Side-chain choices for a nanobody against a phage tail assembly chaperone

A largely helical surface that mixes oily and charged side chains poses a chemical problem: a binder has to cover the nonpolar patches without stranding the neighbouring charges away from water. The target here is such a protein, phage tail assembly chaperone E (also called 41 or 14), possibly one domain of it, and the binder is a 116-residue nanobody. All structures and binding changes described are computed predictions, not observations.

Target sequence: MLSRESILAADDLPREEVSIPEWNGTVFVQTMTGTERDRLEAAYNKEPGKDFRARMAVATVCDETGKRLFSEKDILPLGTKSAAALDRILEVAMRLSAFTKKDVDALEGNSNASPSEDSASSSH

Starting nanobody: QLQLVESGGGLVQAGGSMRLSCAASGTIIGYLMGWHRQAPGKQRELVAKIFVRLTDYDDSVKGRFTISRDNTKNTVYLQMNSLKVEDTAVYYCAAIKFFNPPKEYWGQGTQVTVSS

Folding the sequences together gives this model.
Amino acid sequence: MLSRESILAADDLPREEVSIPEWNGTVFVQTMTGTERDRLEAAYNKEPGKDFRARMAVATVCDETGKRLFSEKDILPLGTKSAAALDRILEVAMRLSAFTKKDVDALEGNSNASPSEDSASSSH
Amino acid sequence: QLQLVESGGGLVQAGGSMRLSCAASGTIIGYLMGWHRQAPGKQRELVAKIFVRLTDYDDSVKGRFTISRDNTKNTVYLQMNSLKVEDTAVYYCAAIKFFNPPKEYWGQGTQVTVSS
Repeated sequence: MLSRESILAADDLPREEVSIPEWNGTVFVQTMTGTERDRLEAAYNKEPGKDFRARMAVATVCDETGKRLFSEKDILPLGTKSAAALDRILEVAMRLSAFTKKDVDALEGNSNASPSEDSASSSH
Repeated sequence: QLQLVESGGGLVQAGGSMRLSCAASGTIIGYLMGWHRQAPGKQRELVAKIFVRLTDYDDSVKGRFTISRDNTKNTVYLQMNSLKVEDTAVYYCAAIKFFNPPKEYWGQGTQVTVSS
């Protein structure tokens, strides 16, 4: 049985190192906390798509220890950066944070897609 | 509610080319976009999908079909080259919203007929 203490102490936010050639380096992309996800969803629902790449980077980009590199004040400056670089971050963030096999399978409809062979576009 | 409208279908000779368009009523940023097709008497099958920059294709169309998107026009395209009679189907545009619970949006379909 889980306890209050074990739940709050759990390291439950996986992260992944991502190469960003446009910036000549790497960052980490981590799954969102519940608070970060709620904030991102609220912003998206208010103005769908506006600053989405930058907002996702603010919510997920971190250092090797999981400490966020950016805050809300960085949305506009991040919006001036390479879309290709931000898309690399976005691909990993969406894969880690929200898309399940069921979400991908729903788009695939009645196809006989294999989850292990065809996950490149949905799991990245 | 996102509405999707396909266009560009019609009759084409085998070996020919055709480009389908899917116009969305709002932003497609944050959606997994795809093209499906359904031939008479067959199950609907995924043809191509695009997720940010990542694309994936059914094996039967690889090298012949290209999916792309224009976020400023909220439009997804399917460029179909080297068309075969077996590509004859109704082609549907589909979108899945990123956030849970996922919502699926489907267009009405556009007929593609490839004559020999």

Numbering is sequential along each chain and follows no antibody scheme. Each mutant is made from, and compared with, the best design so far, called the current lead.

Problem: Should F99W, in the binder's CDR3 loop, be considered a downgrade from the starting design?

Solution: No, it is predicted to be a lateral move. The phenylalanine lies against target R37, L40, E41, Y44 and F52. In a shifted pose, the larger tryptophan trades R37 and L40 for the target's own F99, and some contacts with target L107 and E108 lapse elsewhere. Either aromatic ring seems acceptable, and phenylalanine stays.

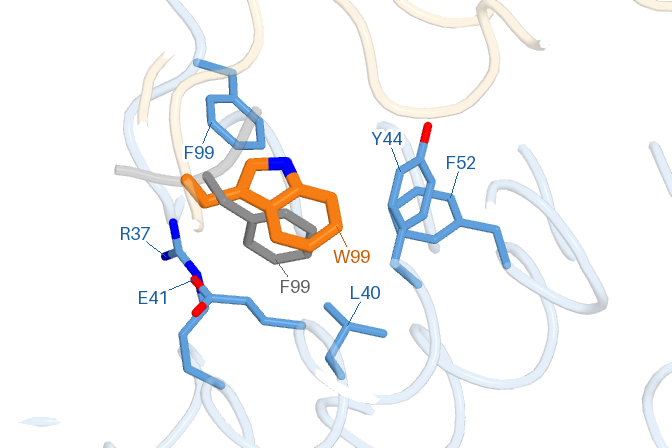
F99W beside target R37, L40, E41, Y44, F52 and F99, with the old side chain gray, the new one orange and target residues blue. Dashes in these pictures mark polar contacts in a single prediction; the text counts only contacts that most of the models share.

Problem: Is R53W, in CDR2, an improvement or a regression?

Solution: A predicted regression. The arginine touches target D87 and forms a salt bridge and a backbone hydrogen bond with target E91, despite the like charge of target R88 nearby. The mutant cannot be placed reliably, so a poor match between the bulky ring and this charged patch is only an inference.

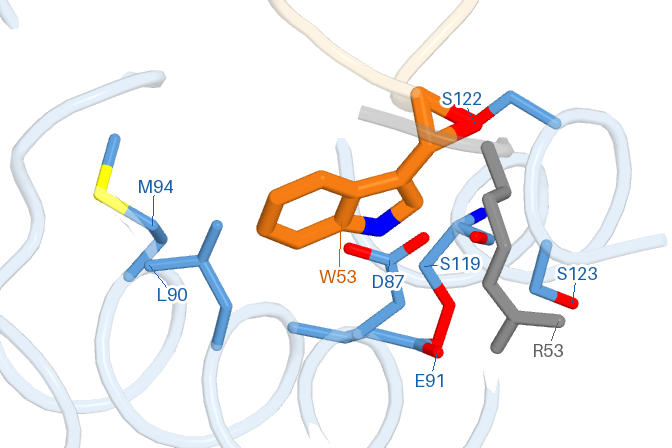
R53W with target D87, L90, E91 and M94.

Problem: What verdict would you give V52Y, in CDR2?

Solution: Neutral; predicted binding is flat. Tyrosine keeps valine's contacts with target D87, L90 and E91 and adds hydrogen bonding to D87. However, the pose moves, binder H36 loses its hydrogen bond to the backbone of target L107, and binder L54 leaves E91. Gains and losses may cancel, and valine stays.

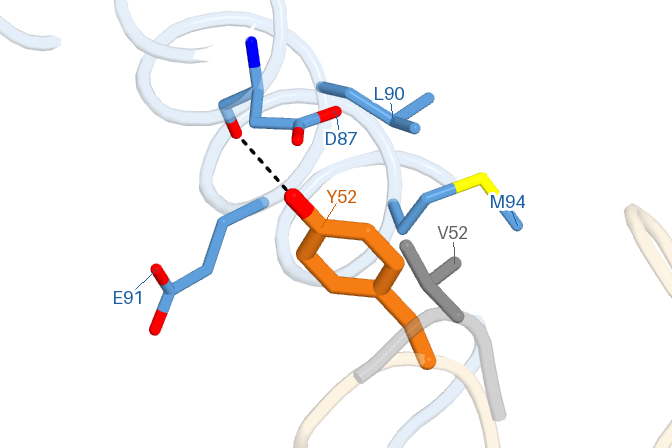
V52Y with target D87, L90, E91 and M94.

Problem: What's the binding verdict on N100S, in CDR3?

Solution: Indifferent: no real change is predicted. The asparagine has no lasting contact, and serine, in an altered pose, only grazes target E41 and N45. Exchanging small polar groups at the rim probably matters little, and the current lead stands.

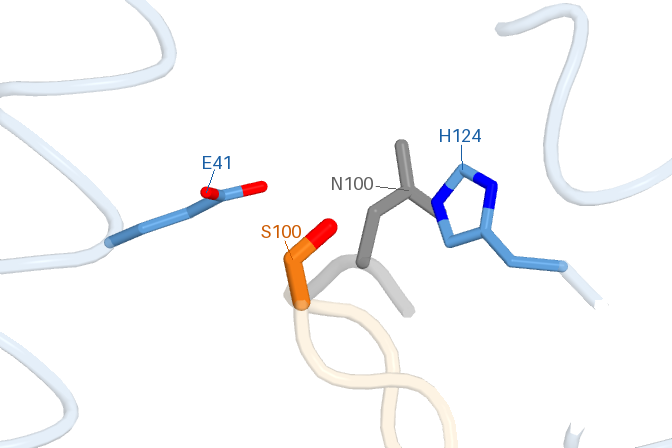
N100S with target E41 and H124, the old binder superimposed on the new pose.

Problem: Is the CDR3 mutant P102K predicted to be the better binder?

Solution: Yes, far better, and it becomes the current lead. Neither proline nor lysine holds a steady contact with the target, so direct contacts do not explain the gain. The binder settles differently, bringing its I96 and P101 against target F99 and its F98 against target M32. Proline restricts the backbone, and removing it may let the loop fit more closely.

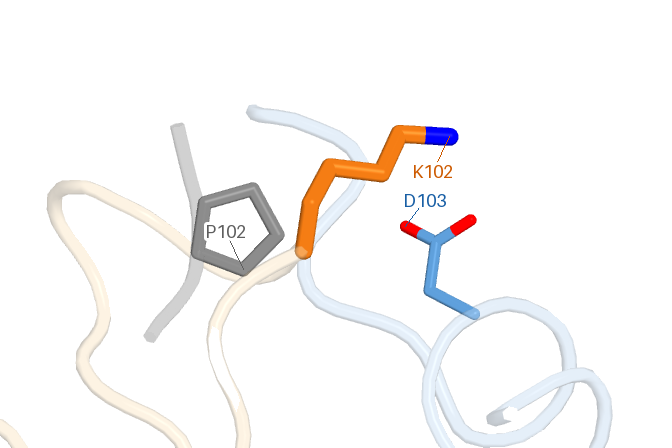
P102K with target D103.

Problem: Does F98I, in CDR3, hurt binding?

Solution: Yes, severely, according to the prediction. The phenylalanine sits among target M32, M56, M94, S97 and F99, a mostly nonpolar pocket. The mutant yields no trustworthy placement, so its contacts are unknown. Flexible methionines mould well around aromatic rings, and a shorter, branched side chain plausibly fills that space poorly.

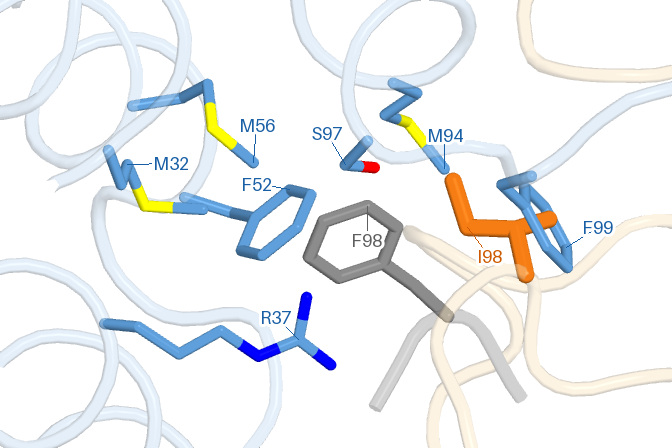
F98I superimposed on the earlier design's pose, with target M32, M56, M94, S97 and F99.

Problem: Should T27L, in CDR1, be considered a downgrade from the current lead?

Solution: Yes, a large predicted downgrade. Threonine rests on target P48, whereas leucine meets target G49 in a displaced pose. Backbone hydrogen bonds from binder I29 to target Y44 and from binder R53 to target E91 disappear, as does the contact of binder V52 with E91. The longer side chain may push both loops out of register.

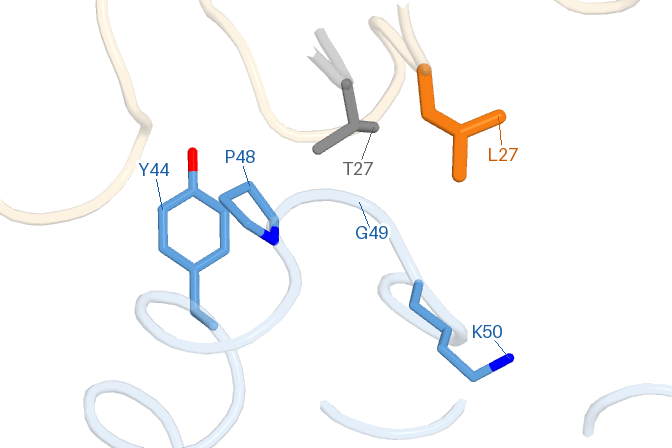
T27L with target Y44, P48, G49 and K50.

Problem: In terms of binding, is L54S, in CDR2, an improvement or a regression?

Solution: A predicted improvement, and it is carried forward. Leucine merely leans on target E91, while serine hydrogen-bonds to it. Binder R53 gives up its salt bridge to E91 and moves against target R88, and binder L32 leaves target V104. A small hydroxyl-bearing side chain apparently suits the glutamate well enough to outweigh the losses.

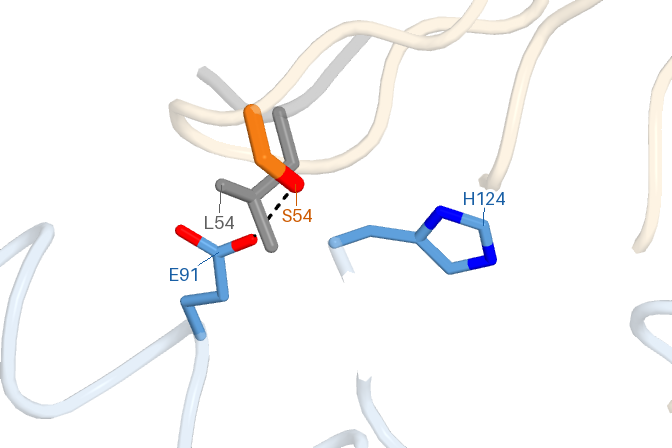
L54S with target E91 and H124.

Problem: What verdict would you give K97W, in CDR3?

Solution: Neutral; computed binding is level. Lysine and tryptophan both lie against target Y44. Binder L32 regains target V104, while binder F99 loses its packing against target R37. The large ring finds no new partner, which may be why it adds nothing, and lysine stays.

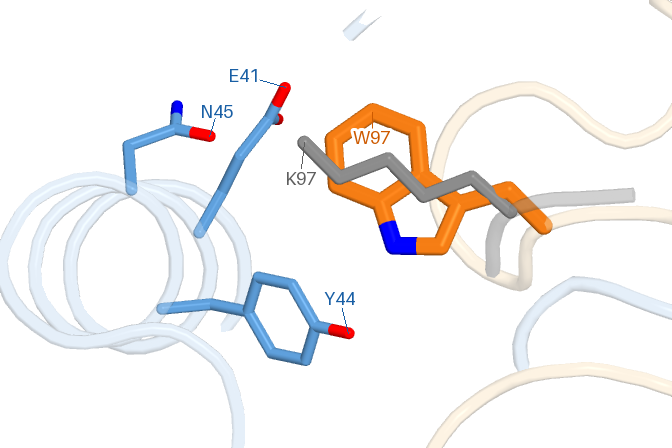
K97W with target E41, Y44 and N45.

Problem: What's the binding verdict on L32M, in CDR1?

Solution: Indifferent, with no real change expected. Leucine touches target L107, but methionine finds no stable partner as the pose adjusts. That contact appears dispensable, though the substitution offers no gain and is not kept.

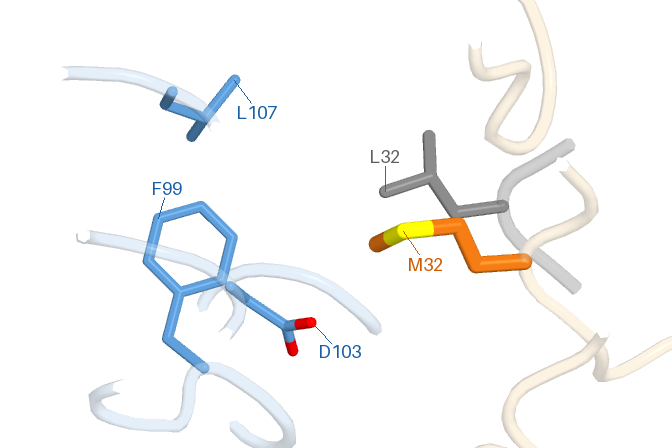
L32M with target F99, D103 and L107.

Problem: Is F98I predicted to give the better binder now that the current lead carries L54S?

Solution: No, it is again predicted to be far worse. This time the mutant can be placed, in a shifted pose. Isoleucine keeps target M94 and F99 and picks up F52, but loses the ring's contacts with target M32, M56, S97 and A98. This supports the idea of an underfilled pocket.

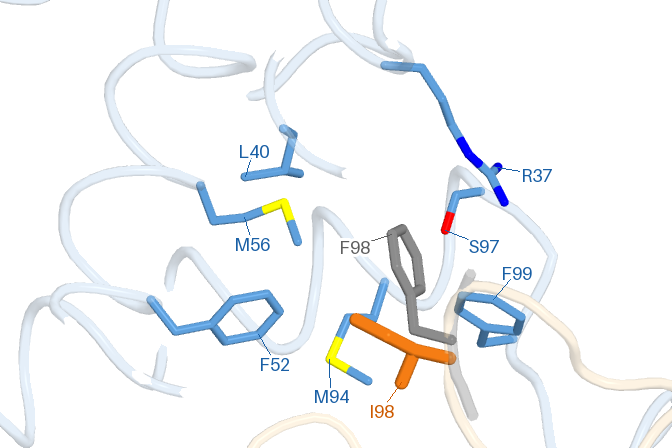
F98I with target F52, M56, M94, S97 and F99.

Problem: Does F51L, in CDR2, hurt binding?

Solution: No, it is predicted to help, and it joins the current lead. Leucine touches the same target residues as phenylalanine: E91, M94, R95 and F99. The difference appears next door, where binder V52 gains a backbone hydrogen bond to E91. A smaller hydrophobic side chain may let the loop approach the helix while keeping the patch covered.

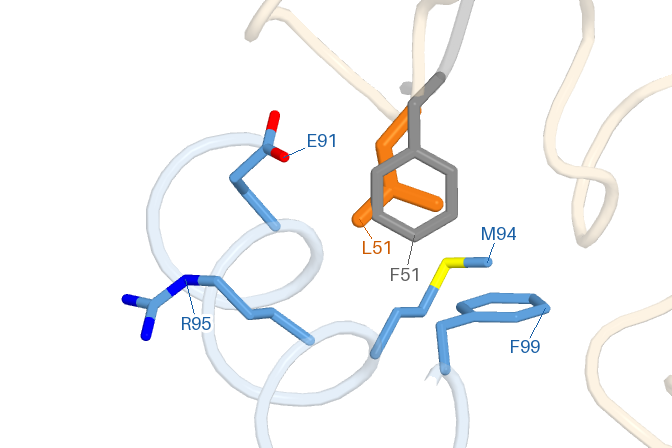
F51L with target E91, M94, R95 and F99.

Problem: Should F98L, in CDR3, be considered a downgrade?

Solution: Yes, a predicted downgrade. Leucine retains target M94, A98 and F99 but no longer reaches M32, M56 or S97. Since isoleucine also falls short, being hydrophobic seems insufficient here. The pocket probably needs the ring's length and flat face.

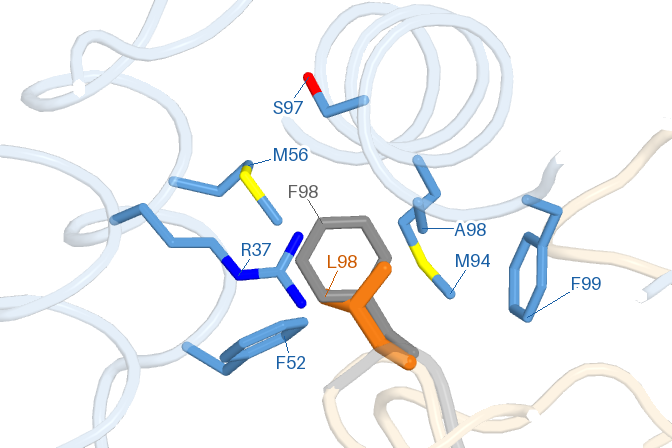
F98L with target M56, M94, S97, A98 and F99.

Problem: Is A94K, at the base of CDR3, an improvement or a regression?

Solution: Neither; it is modelled on par with the current lead. Alanine only brushes target L107, and lysine makes no persistent contact. As the pose changes, binder H36 and I96 leave L107, binder K49 reaches it, and binder L46 leaves target E108. This edge of the interface seems to tolerate rearrangement, and alanine stays.

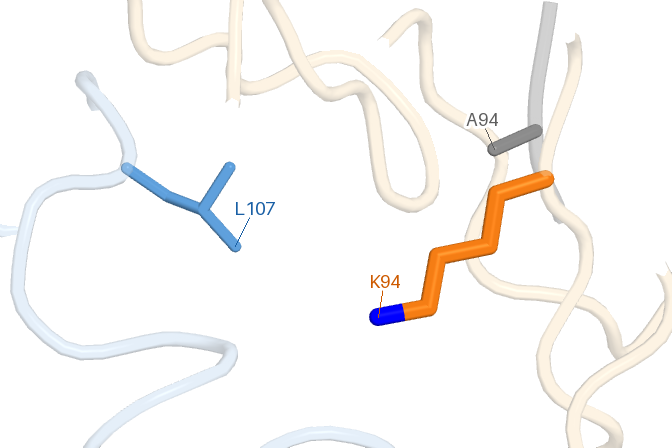
A94K with target L107.

Problem: What verdict would you give R53Q, in CDR2?

Solution: Neutral; predicted binding holds steady, and arginine stays. Glutamine preserves the contact with target D87 and the backbone hydrogen bond to target E91. It sheds both the packing and the charge repulsion with target R88, which may offset each other. With the salt bridge already absent from the current lead, the positive charge looks optional.

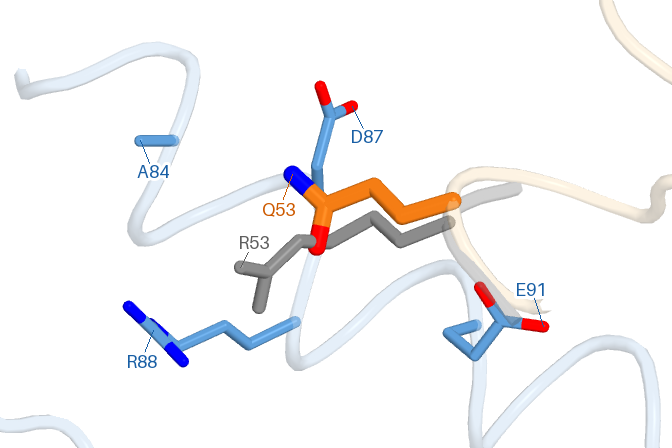
R53Q with target A84, D87, R88 and E91.

Problem: What's the binding verdict on F99I, in the binder's CDR3?

Solution: Unfavorable: weaker binding is predicted. Isoleucine keeps the backbone hydrogen bond to target R37 and contacts with E41 and Y44, but loses the ring's packing against R37, L40 and F52. In the new pose, binder F98 takes up those partners while leaving target S97, apparently without making up the loss. Because tryptophan is tolerated, an aromatic ring seems to be what matters.

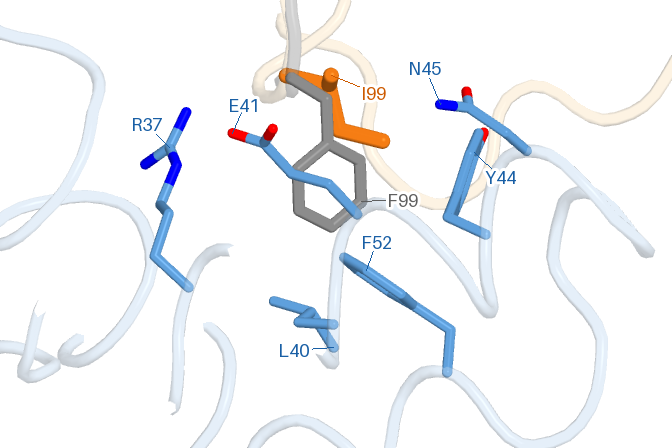
F99I with target R37, L40, E41, Y44, N45 and F52.

Problem: Is the CDR2 mutant K49L predicted to be the better binder?

Solution: No, it is predicted to be comparable and is not kept. This lysine forms a salt bridge with target E108 in the starting design, but in the current lead it only skims target V104. Leucine sits more fully against V104 in a shifted pose, a nonpolar match that seems too modest to matter.

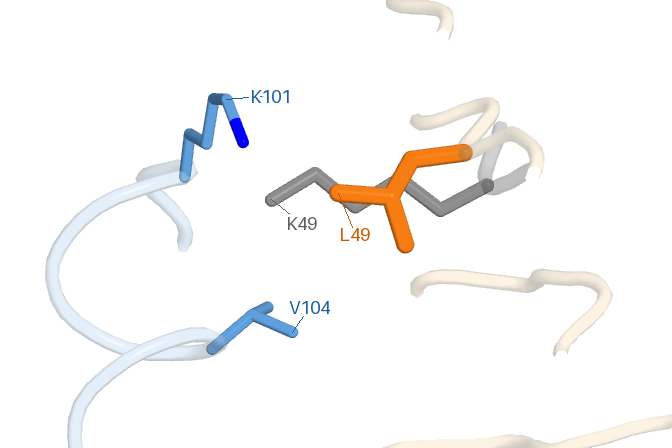
K49L with target K101 and V104.

The best design of the series carries F51L/L54S/P102K. It is predicted to bind far better than the start, and its interface is modelled with confidence.

Final sequence: QLQLVESGGGLVQAGGSMRLSCAASGTIIGYLMGWHRQAPGKQRELVAKILVRSTDYDDSVKGRFTISRDNTKNTVYLQMNSLKVEDTAVYYCAAIKFFNPKKEYWGQGTQVTVSS

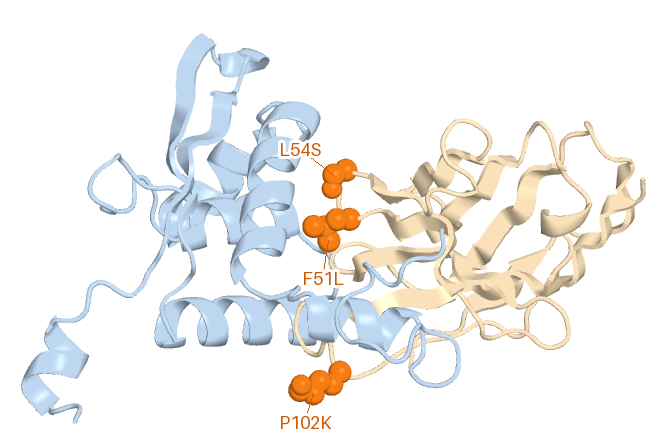
The whole final complex, with the target pale blue, the binder pale orange and the F51L/L54S/P102K side chains as orange spheres.

The predictions favor a binder anchored by aromatic residues in CDR3. Binder F98 fills the pocket lined by target M32, M56, M94 and F99, while binder F99 covers target L40, Y44 and F52. Further along that loop, lysine is strongly preferred to proline at binder position 102, probably through loop shape.

In CDR2, the predictions favor compact side chains and hydrogen bonds around target E91: leucine at 51, serine at 54, and a flexible polar residue such as arginine or glutamine at 53. In CDR1, they favor the small threonine at 27, with binder I29 keeping its backbone hydrogen bond to target Y44. Extra bulk at binder positions 52, 94 and 97 brings no predicted benefit. The choices to avoid are leucine at 27, tryptophan at 53, and branched aliphatic side chains in place of the rings at 98 and 99.